Student: What surface does this minibinder cover on the copper chaperone PCu(A)C from Alcanivorax?

The target sequence is: MLNHFYKKTCQGAALAAFLCSGIVHADVSISEGWLRAVPPVSPTMAGYLTVTNNGAFSVKIIGASSEVAGHTMLHSMKTLKDGTRKMGHLHHIMLEPGESFSLSPGGDHLMLMKLRRVPQPGESVTVCLMPEEGDEICANLPVLREAPEV

The starting binder is: GIVKLYVIINFINKKGEKKKQIYLFEIKEKKSKKILEELIKLLKKEGIDARLIVKRPGKKNIEFKVLPEKLKILSEQSLEKLEVLIEMVVENLQ

Computed backbone of the complex, before any changes:
């Protein structure tokens, strides 16, 4: 009989606490995303975005994809002391809770390569970031001639 | 092994100033000949004044020049597009 009363009370309180705990969204979001327009015969195009970890746990982004590209890469560009731009792969993006990382013109960026078709201004293209664990983070990126105003 | 590829371009910006931009890639040595061939083809097609240098440990540098009639005027946007084309050649062949 004591178990019956505690069970009902505990289930009610546990349900409320469980629902509150279940609202914790370890969400990674994409903002300020766009693809730079290129001529229709171009085999590649560059992409830019900001990724933010709004969740409670560290997130490691290890790749990217898009259905319009045979291959999508995270690229690094570092400007050395003498002004040389060292180009390479950005192997991952580590995001602590609350941290943002920007892929920007003149810096680190996306390369959409082996394009199956060349999307034009006025279209949007789905681009996904691939975390080491968990679901892909996807956004629809507009194709633009110039960086959008912020 | 891994070797260093320098792509050095010379251009005129929109203000009329002569500028130089240097790009550095780390590439597989066995791919360097093909990468150089395709970069030269791209840079000639685009009319870009360029110098390509492959630095190999313990060996003499391999150097090539692309010498158009005159320096091309490049905006920041045109330079970014050229940058992407150079990256594409290097990355697609690695």
């Amino acid at each position: 009989m004591l178990n019956h009363f505690y069970k009902k009370t505990c289930q009610g309180a546990a349900l409320a606490a469980f629902l509150c705990s279940g609202i914790v969204h370890a969400d990674v979001s994409i903002s300020e995303g766009w693809l730079r327009a290129v001529p229709p015969v171009s085999p590649t195009m560059a992409g830019y975005l900001t990724v933010t970890n709004n969740g409670a746990f560290s997130v490691k982004i290890i790749g990217a994809s898009s259905e319009v590209a045979g291959h999508t890469m995270l690229h690094s560009m570092k400007t050395l002391k003498d002004g040389t731009r060292k180009m390479g792969h950005l192997h991952h993006i580590m995001l602590e809770p609350g941290e943002s990382f920007s892929l920007s013109p003149g810096g680190d960026h996306l390369m959409l390569m082996k394009l199956r078709r060349v999307p034009q201004p006025g279209e949007s293209v789905t681009v996904c970031l691939m975390p080491e664990e968990g679901d892909e983070i996807c956004a629809n990126l507009p194709v633009l001639r110039e960086a959008p105003e912020v | 092994g891994i070797v260093k590829l320098y792509v050095i371009i010379n251009f005129i910006n929109k203000k009329g100033e002569k500028k130089k931009q240097i790009y550095l890639f780390e590439i597989k040595e066995k791919k360097s000949k093909k990468i150089l061939e395709e970069l030269i083809k791209l840079l000639k097609k685009e009319g870009i004044d360029a110098r390509l240098i492959v630095k190999r440990p313990g060996k003499k540098n391999i150097e090539f020049k692309v010498l158009p009639e005159k320096l091309k005027i490049l905006s920041e946007q045109s330079l970014e597009k050229l940058e992407v084309l150079i990256e594409m050649v290097v990355e697609n062949l690695q």

Tutor: It covers several strands rich in methionine and histidine, plus nearby loops. The binder's second strand pairs with a target strand, and its second helix lies across the neighboring surface. All structures and outcomes here come from computation, with none measured. Each design is compared with the reference, the best one so far.

Student: What does Glu91Leu do in the binder's helix?

Tutor: Predicted binding stays about the same. Glutamate touches target His75 and hydrogen-bonds to target His89. Leucine trades that bond for contact with target Met111 and Met113, perhaps an even exchange.

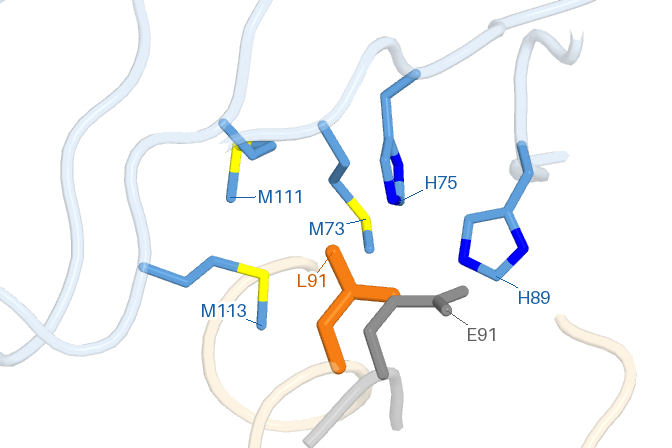
Glu91Leu, with the old side chain gray, the new one orange, and target residues including His75, His89 and Met111 blue. In every panel, a dashed line is a polar contact in that particular model; the text follows the consensus of the predictions, so the two can differ.

Student: And Gln77Asp/Glu91Ser, both in that helix?

Tutor: The design is about as likely to bind, by the model. Position 77 loses its hydrogen bond to target Glu146, and Ser91 only grazes target His75 and Met113. Neither original hydrogen bond seems essential.

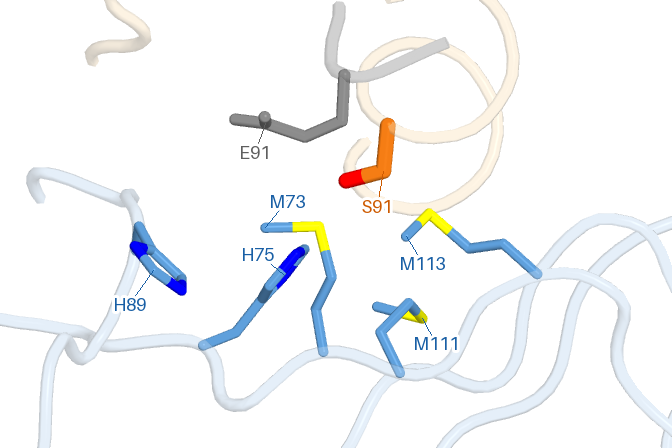
Glu91Ser beside target His75, His89 and Met113.

Student: What about Glu83Arg/Glu91Asp?

Tutor: The modelled interface holds level. Arg83 loses a salt bridge to target Arg85, but still lies against target Met77 and Met87 and hydrogen-bonds to target His109. Asp91 bonds to target His75 and His89.

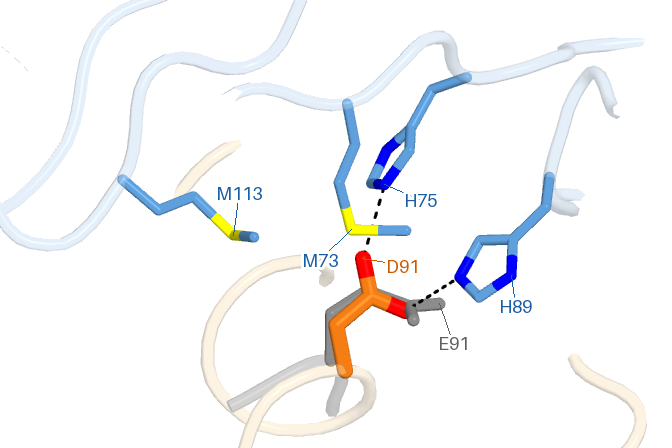
Glu91Asp with target His75 and His89.

Student: How does Phe25Leu/Glu87Leu fare?

Tutor: Expected binding is essentially unchanged. On the binder's strand, Leu25 meets target Met87 as phenylalanine does. On its helix, Leu87 gives up a hydrogen bond to target His109 and adds contact with target His75 and Met87, which may compensate.

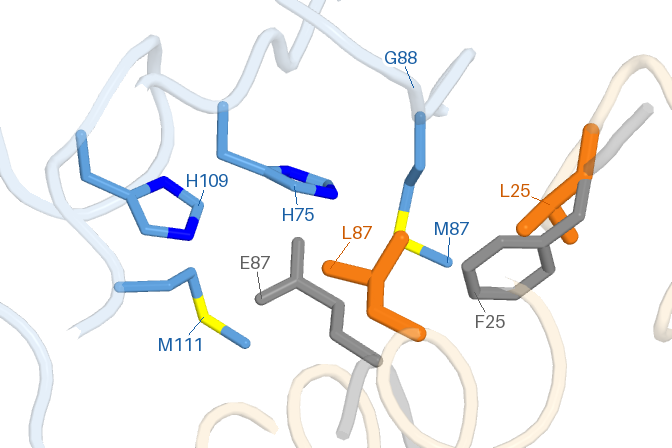
Phe25Leu/Glu87Leu around target His75, Met87 and Met111.

Student: What happens with Met88Val?

Tutor: The predicted stability is much the same. Both side chains reach from the helix to target Thr44 and Met111, so a shorter hydrophobic group apparently suffices.

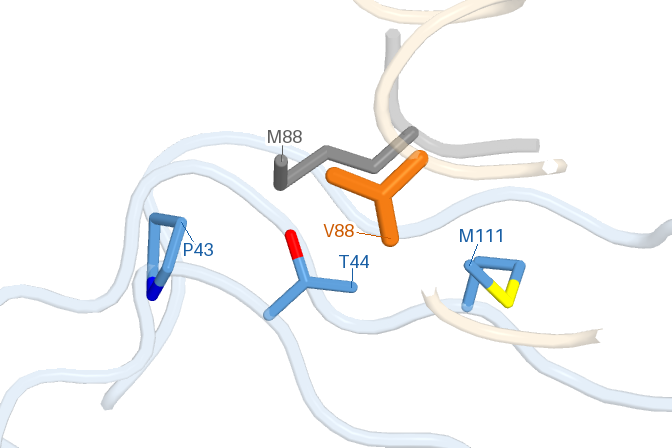
Met88Val near target Pro43, Thr44 and Met111.

Student: And Glu26Arg/Glu87Val?

Tutor: This pair is predicted to destabilize the complex. Reversing the charge at strand position 26 removes a salt bridge to target Lys86. Val87 touches the same target residues as the tolerated leucine, which suggests the lost bridge matters, though neither mutation is isolated.

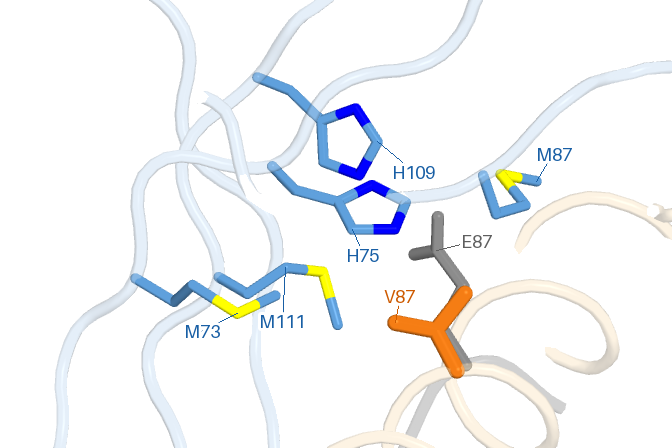
Glu87Val among target His75, Met87 and Met111.

Student: What does Leu24Ala do on the strand?

Tutor: The design is expected to be a weaker binder. Backbone hydrogen bonds to target Arg85 and Met87 survive, but packing against target Lys86 disappears, as does binder Glu26's salt bridge to it. Leucine may hold that lysine in position.

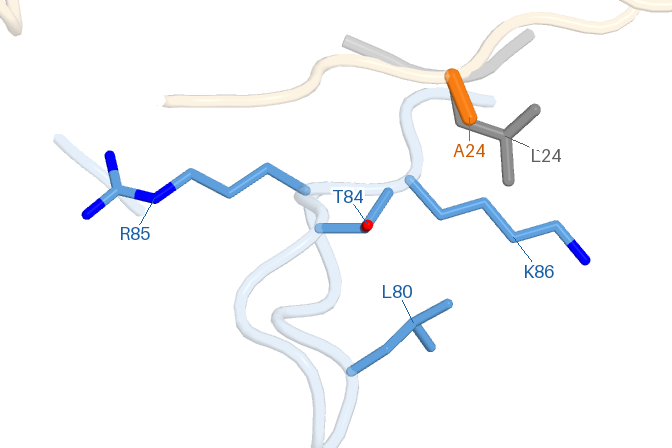
Leu24Ala beside target Leu80 and Lys86.

Student: And Tyr23Phe/Leu24Glu?

Tutor: The modelled interface deteriorates. Phe23 keeps tyrosine's contacts with target Arg85 and Met87, and Glu24 still touches target Lys86. However, that lysine loses its bridge to binder Glu26 and sits near the like charge of binder Lys4, a plausible cost.

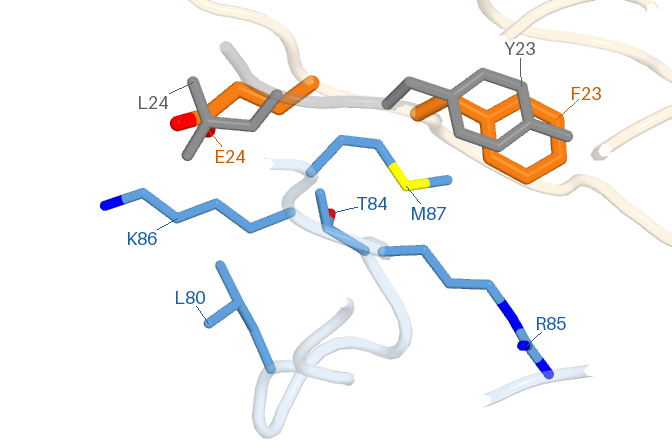
Tyr23Phe/Leu24Glu along target Arg85, Lys86 and Met87.

Student: What comes of Val84Leu in the helix?

Tutor: It is predicted to stabilize the complex, and this design becomes the reference. Valine scarcely reaches target Ala46, whereas leucine rests against it. The extra carbon probably fills space left empty at the interface.

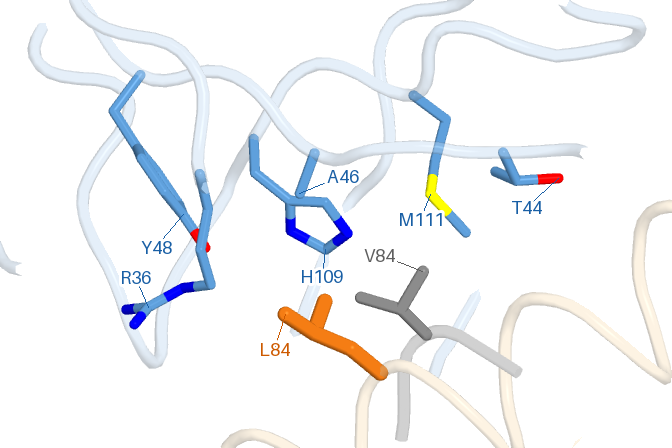
Val84Leu near target Thr44, Ala46 and Met111.

Student: How about Glu87Phe?

Tutor: The design is far less likely to bind, by the model. In this reference, glutamate hydrogen-bonds to target His75 and His109. Phenylalanine loses those bonds while adding contact with target Met73 and Gly88, and binder Glu80 loses hold of target Pro105 and Gly106. The ring may be too bulky for the helix to settle.

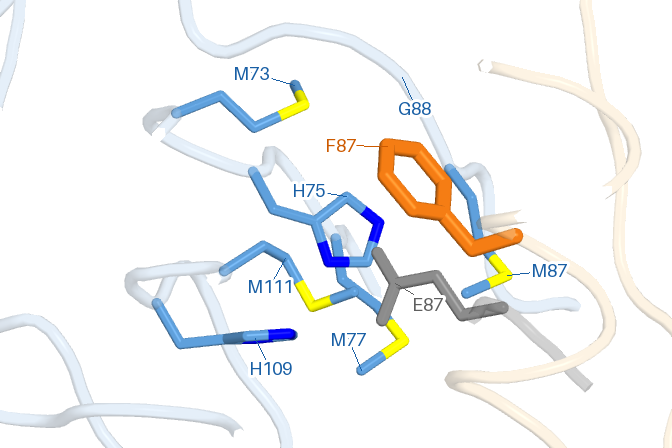
Glu87Phe among target Met73, His75, Met87 and His109.

Student: And Ile22Thr/Glu87Ala?

Tutor: The modelled interface improves, so both join Leu84 in the reference. Thr22 keeps isoleucine's contact with target Thr84 and backbone pairing with target Arg85. Ala87 gives up the histidine bonds but still meets target Met87 and Met111, while binder Leu84 now reaches target Thr44 and Met45. A small residue may let the helix sit closer, though the credit cannot be divided.

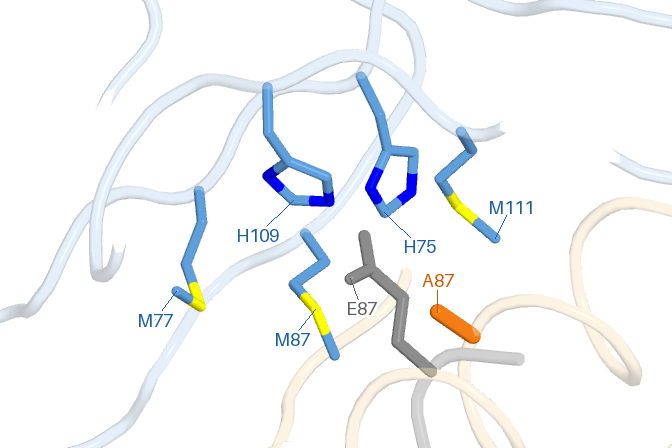
Glu87Ala with target His75, Met87 and Met111.

Student: What follows from Gln21Tyr/Ala87Leu?

Tutor: A much weaker binder is expected. On the strand, Tyr21 loses glutamine's hydrogen bond to the backbone of target Gly83. Leu87 touches target His75 in place of Met87, and binder Glu83 loses its bridge to target Arg85. Leucine is tolerated as a replacement for Glu87 in the starting design, so any crowding may depend on the surroundings, and Tyr21 could also be responsible.

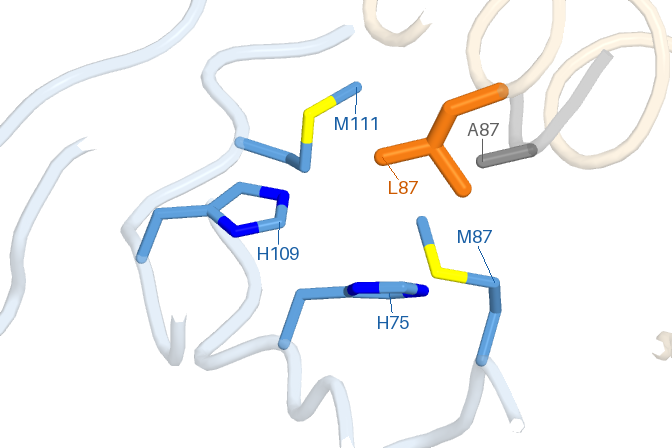
Ala87Leu beside target His75, Met87 and Met111.

Student: What about Thr22Lys?

Tutor: It makes no clear difference to predicted binding. Lysine keeps the contact with target Thr84 and the pairing with target Arg85, suggesting that the backbone matters most here.

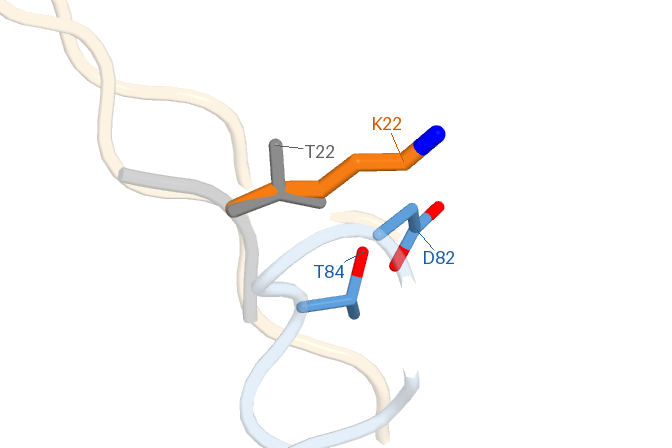
Thr22Lys near target Asp82 and Thr84.

Student: And next door, Tyr23Gln?

Tutor: By the model, this design is less likely to bind. Tyrosine lies against target Arg85 and Met87, while glutamine retains only the methionine. Binder Gln21 also loses its bond to target Gly83. A flat ring probably supports the arginine better than a flexible polar chain.

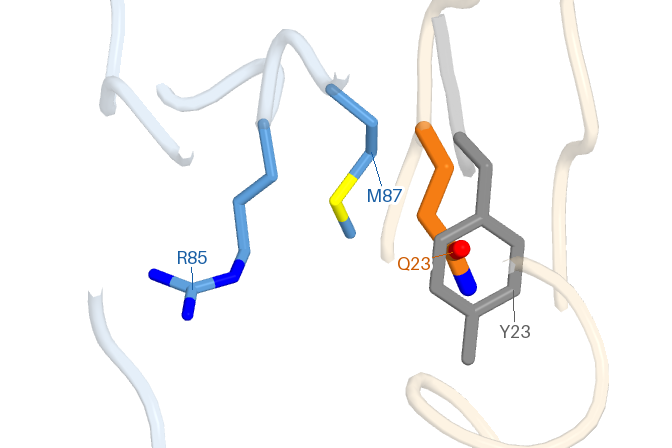
Tyr23Gln with target Arg85 and Met87.

Student: How does Phe25Asn compare?

Tutor: The modelled interface is about as good. Asparagine still touches target Met87, and other contacts show both gains and losses. This ring appears dispensable, consistent with the earlier leucine.

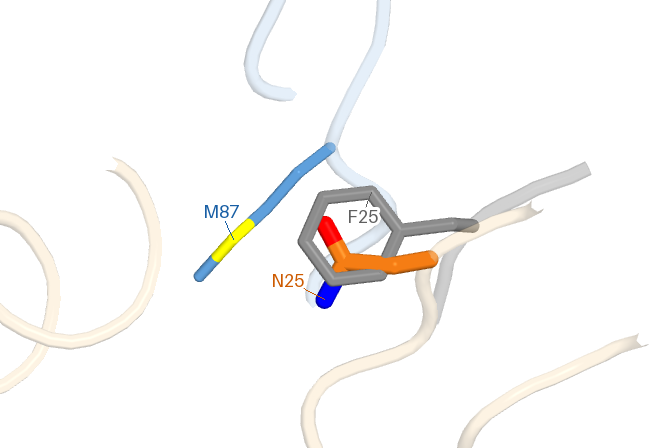
Phe25Asn beside target Met87.

Student: What does Ala87Thr/Glu91Gln do?

Tutor: It is predicted to destabilize the complex greatly. Thr87 exchanges target Met87 for His75, while binder Leu85 and Met88 lose touch with target Pro43 and Met113, respectively. Gln91 preserves glutamate's contacts with target Met73 and His75. Since position 91 otherwise seems tolerant, the branched threonine is the likelier cause, but that is an inference.

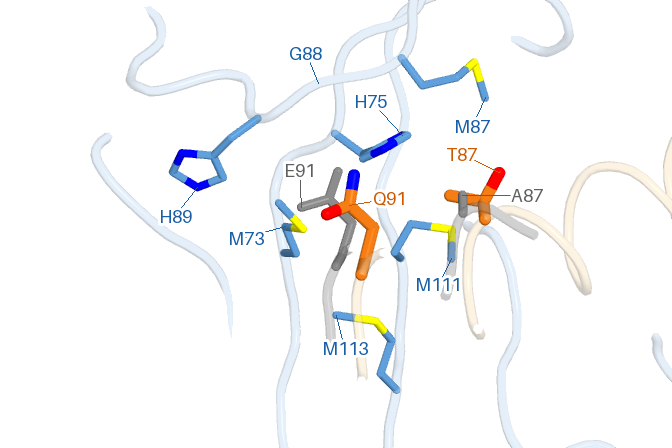
Ala87Thr/Glu91Gln around target Met73, His75, Met87 and Met111.

Student: And Leu24Glu/Leu84Gln?

Tutor: The modelled interface deteriorates sharply. Gln84 hydrogen-bonds to target Tyr48 but abandons leucine's packing against target Thr44, Met45, Ala46 and Met111. Glu24 keeps the strand pairing, yet binder Glu26 again loses its bridge to target Lys86. Both replacements of hydrophobic side chains may contribute.

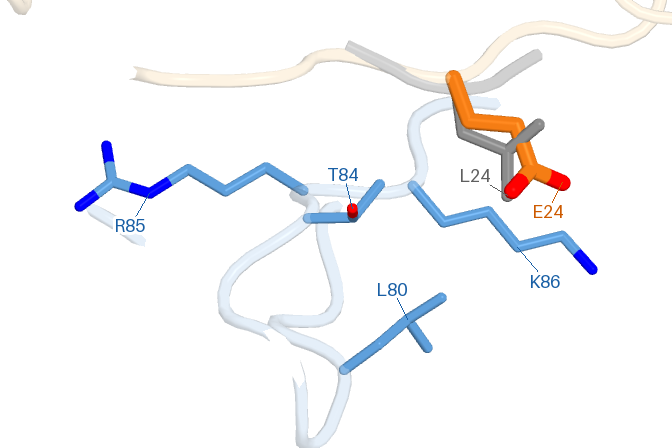
Leu24Glu near target Leu80 and Lys86.

Student: What about Lys81His/Asn92Gln in the helix?

Tutor: This design is expected to be a stronger binder and becomes the reference. Lysine touches target Pro39; histidine keeps that contact, adds target Val38 and hydrogen-bonds to target Ser42. Either residue at 92 only brushes target Met113 and Lys114. That points to the compact polar ring suiting this loop, although the mutations are not separated.

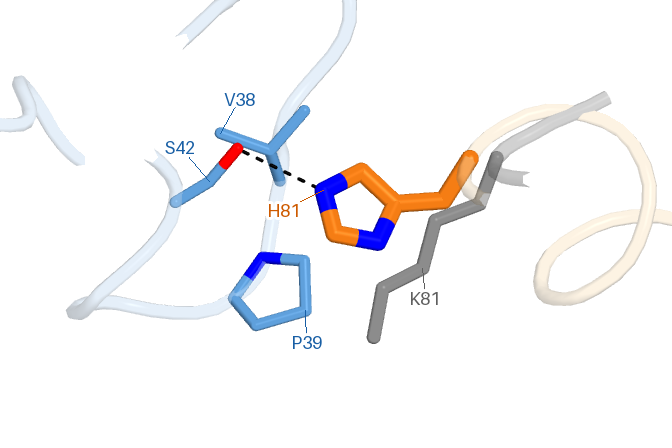
Lys81His with target Val38, Pro39 and Ser42.

Student: Which design is best overall?

Tutor: That one, carrying Ile22Thr/Lys81His/Val84Leu/Glu87Ala/Asn92Gln. By the model, it is far more likely to bind than the start, and its interface is predicted with confidence.

Its sequence is: GIVKLYVIINFINKKGEKKKQTYLFEIKEKKSKKILEELIKLLKKEGIDARLIVKRPGKKNIEFKVLPEKLKILSEQSLEHLELLIAMVVEQLQ

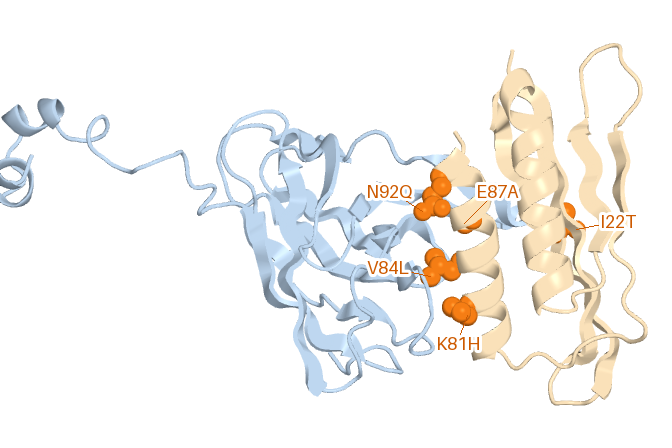
The final complex, with the target pale blue, the binder pale orange, and side chains that differ from the start as orange spheres.

Student: So what does this target want from a binder?

Tutor: The predictions favor a strand whose backbone pairs with target Arg85 and Met87. On the binder, that goes with Gln21 bonding to the target backbone, an aromatic ring at 23, and leucine at 24 with glutamate at 26 to engage target Lys86.

On the binder's helix, they favor leucine at 84 against target Ala46, a small alanine at 87 facing target Met87 and Met111, and probably histidine at 81 against the loop. Binder positions 22, 25, 88 and 91 appear more forgiving.

They argue against shrinking or charging binder position 24, removing the ring at 23, reversing the charge at 26, making 84 polar, or putting a bulky or branched residue at 87 once Leu84 is present, though several of these warnings rest on paired mutations.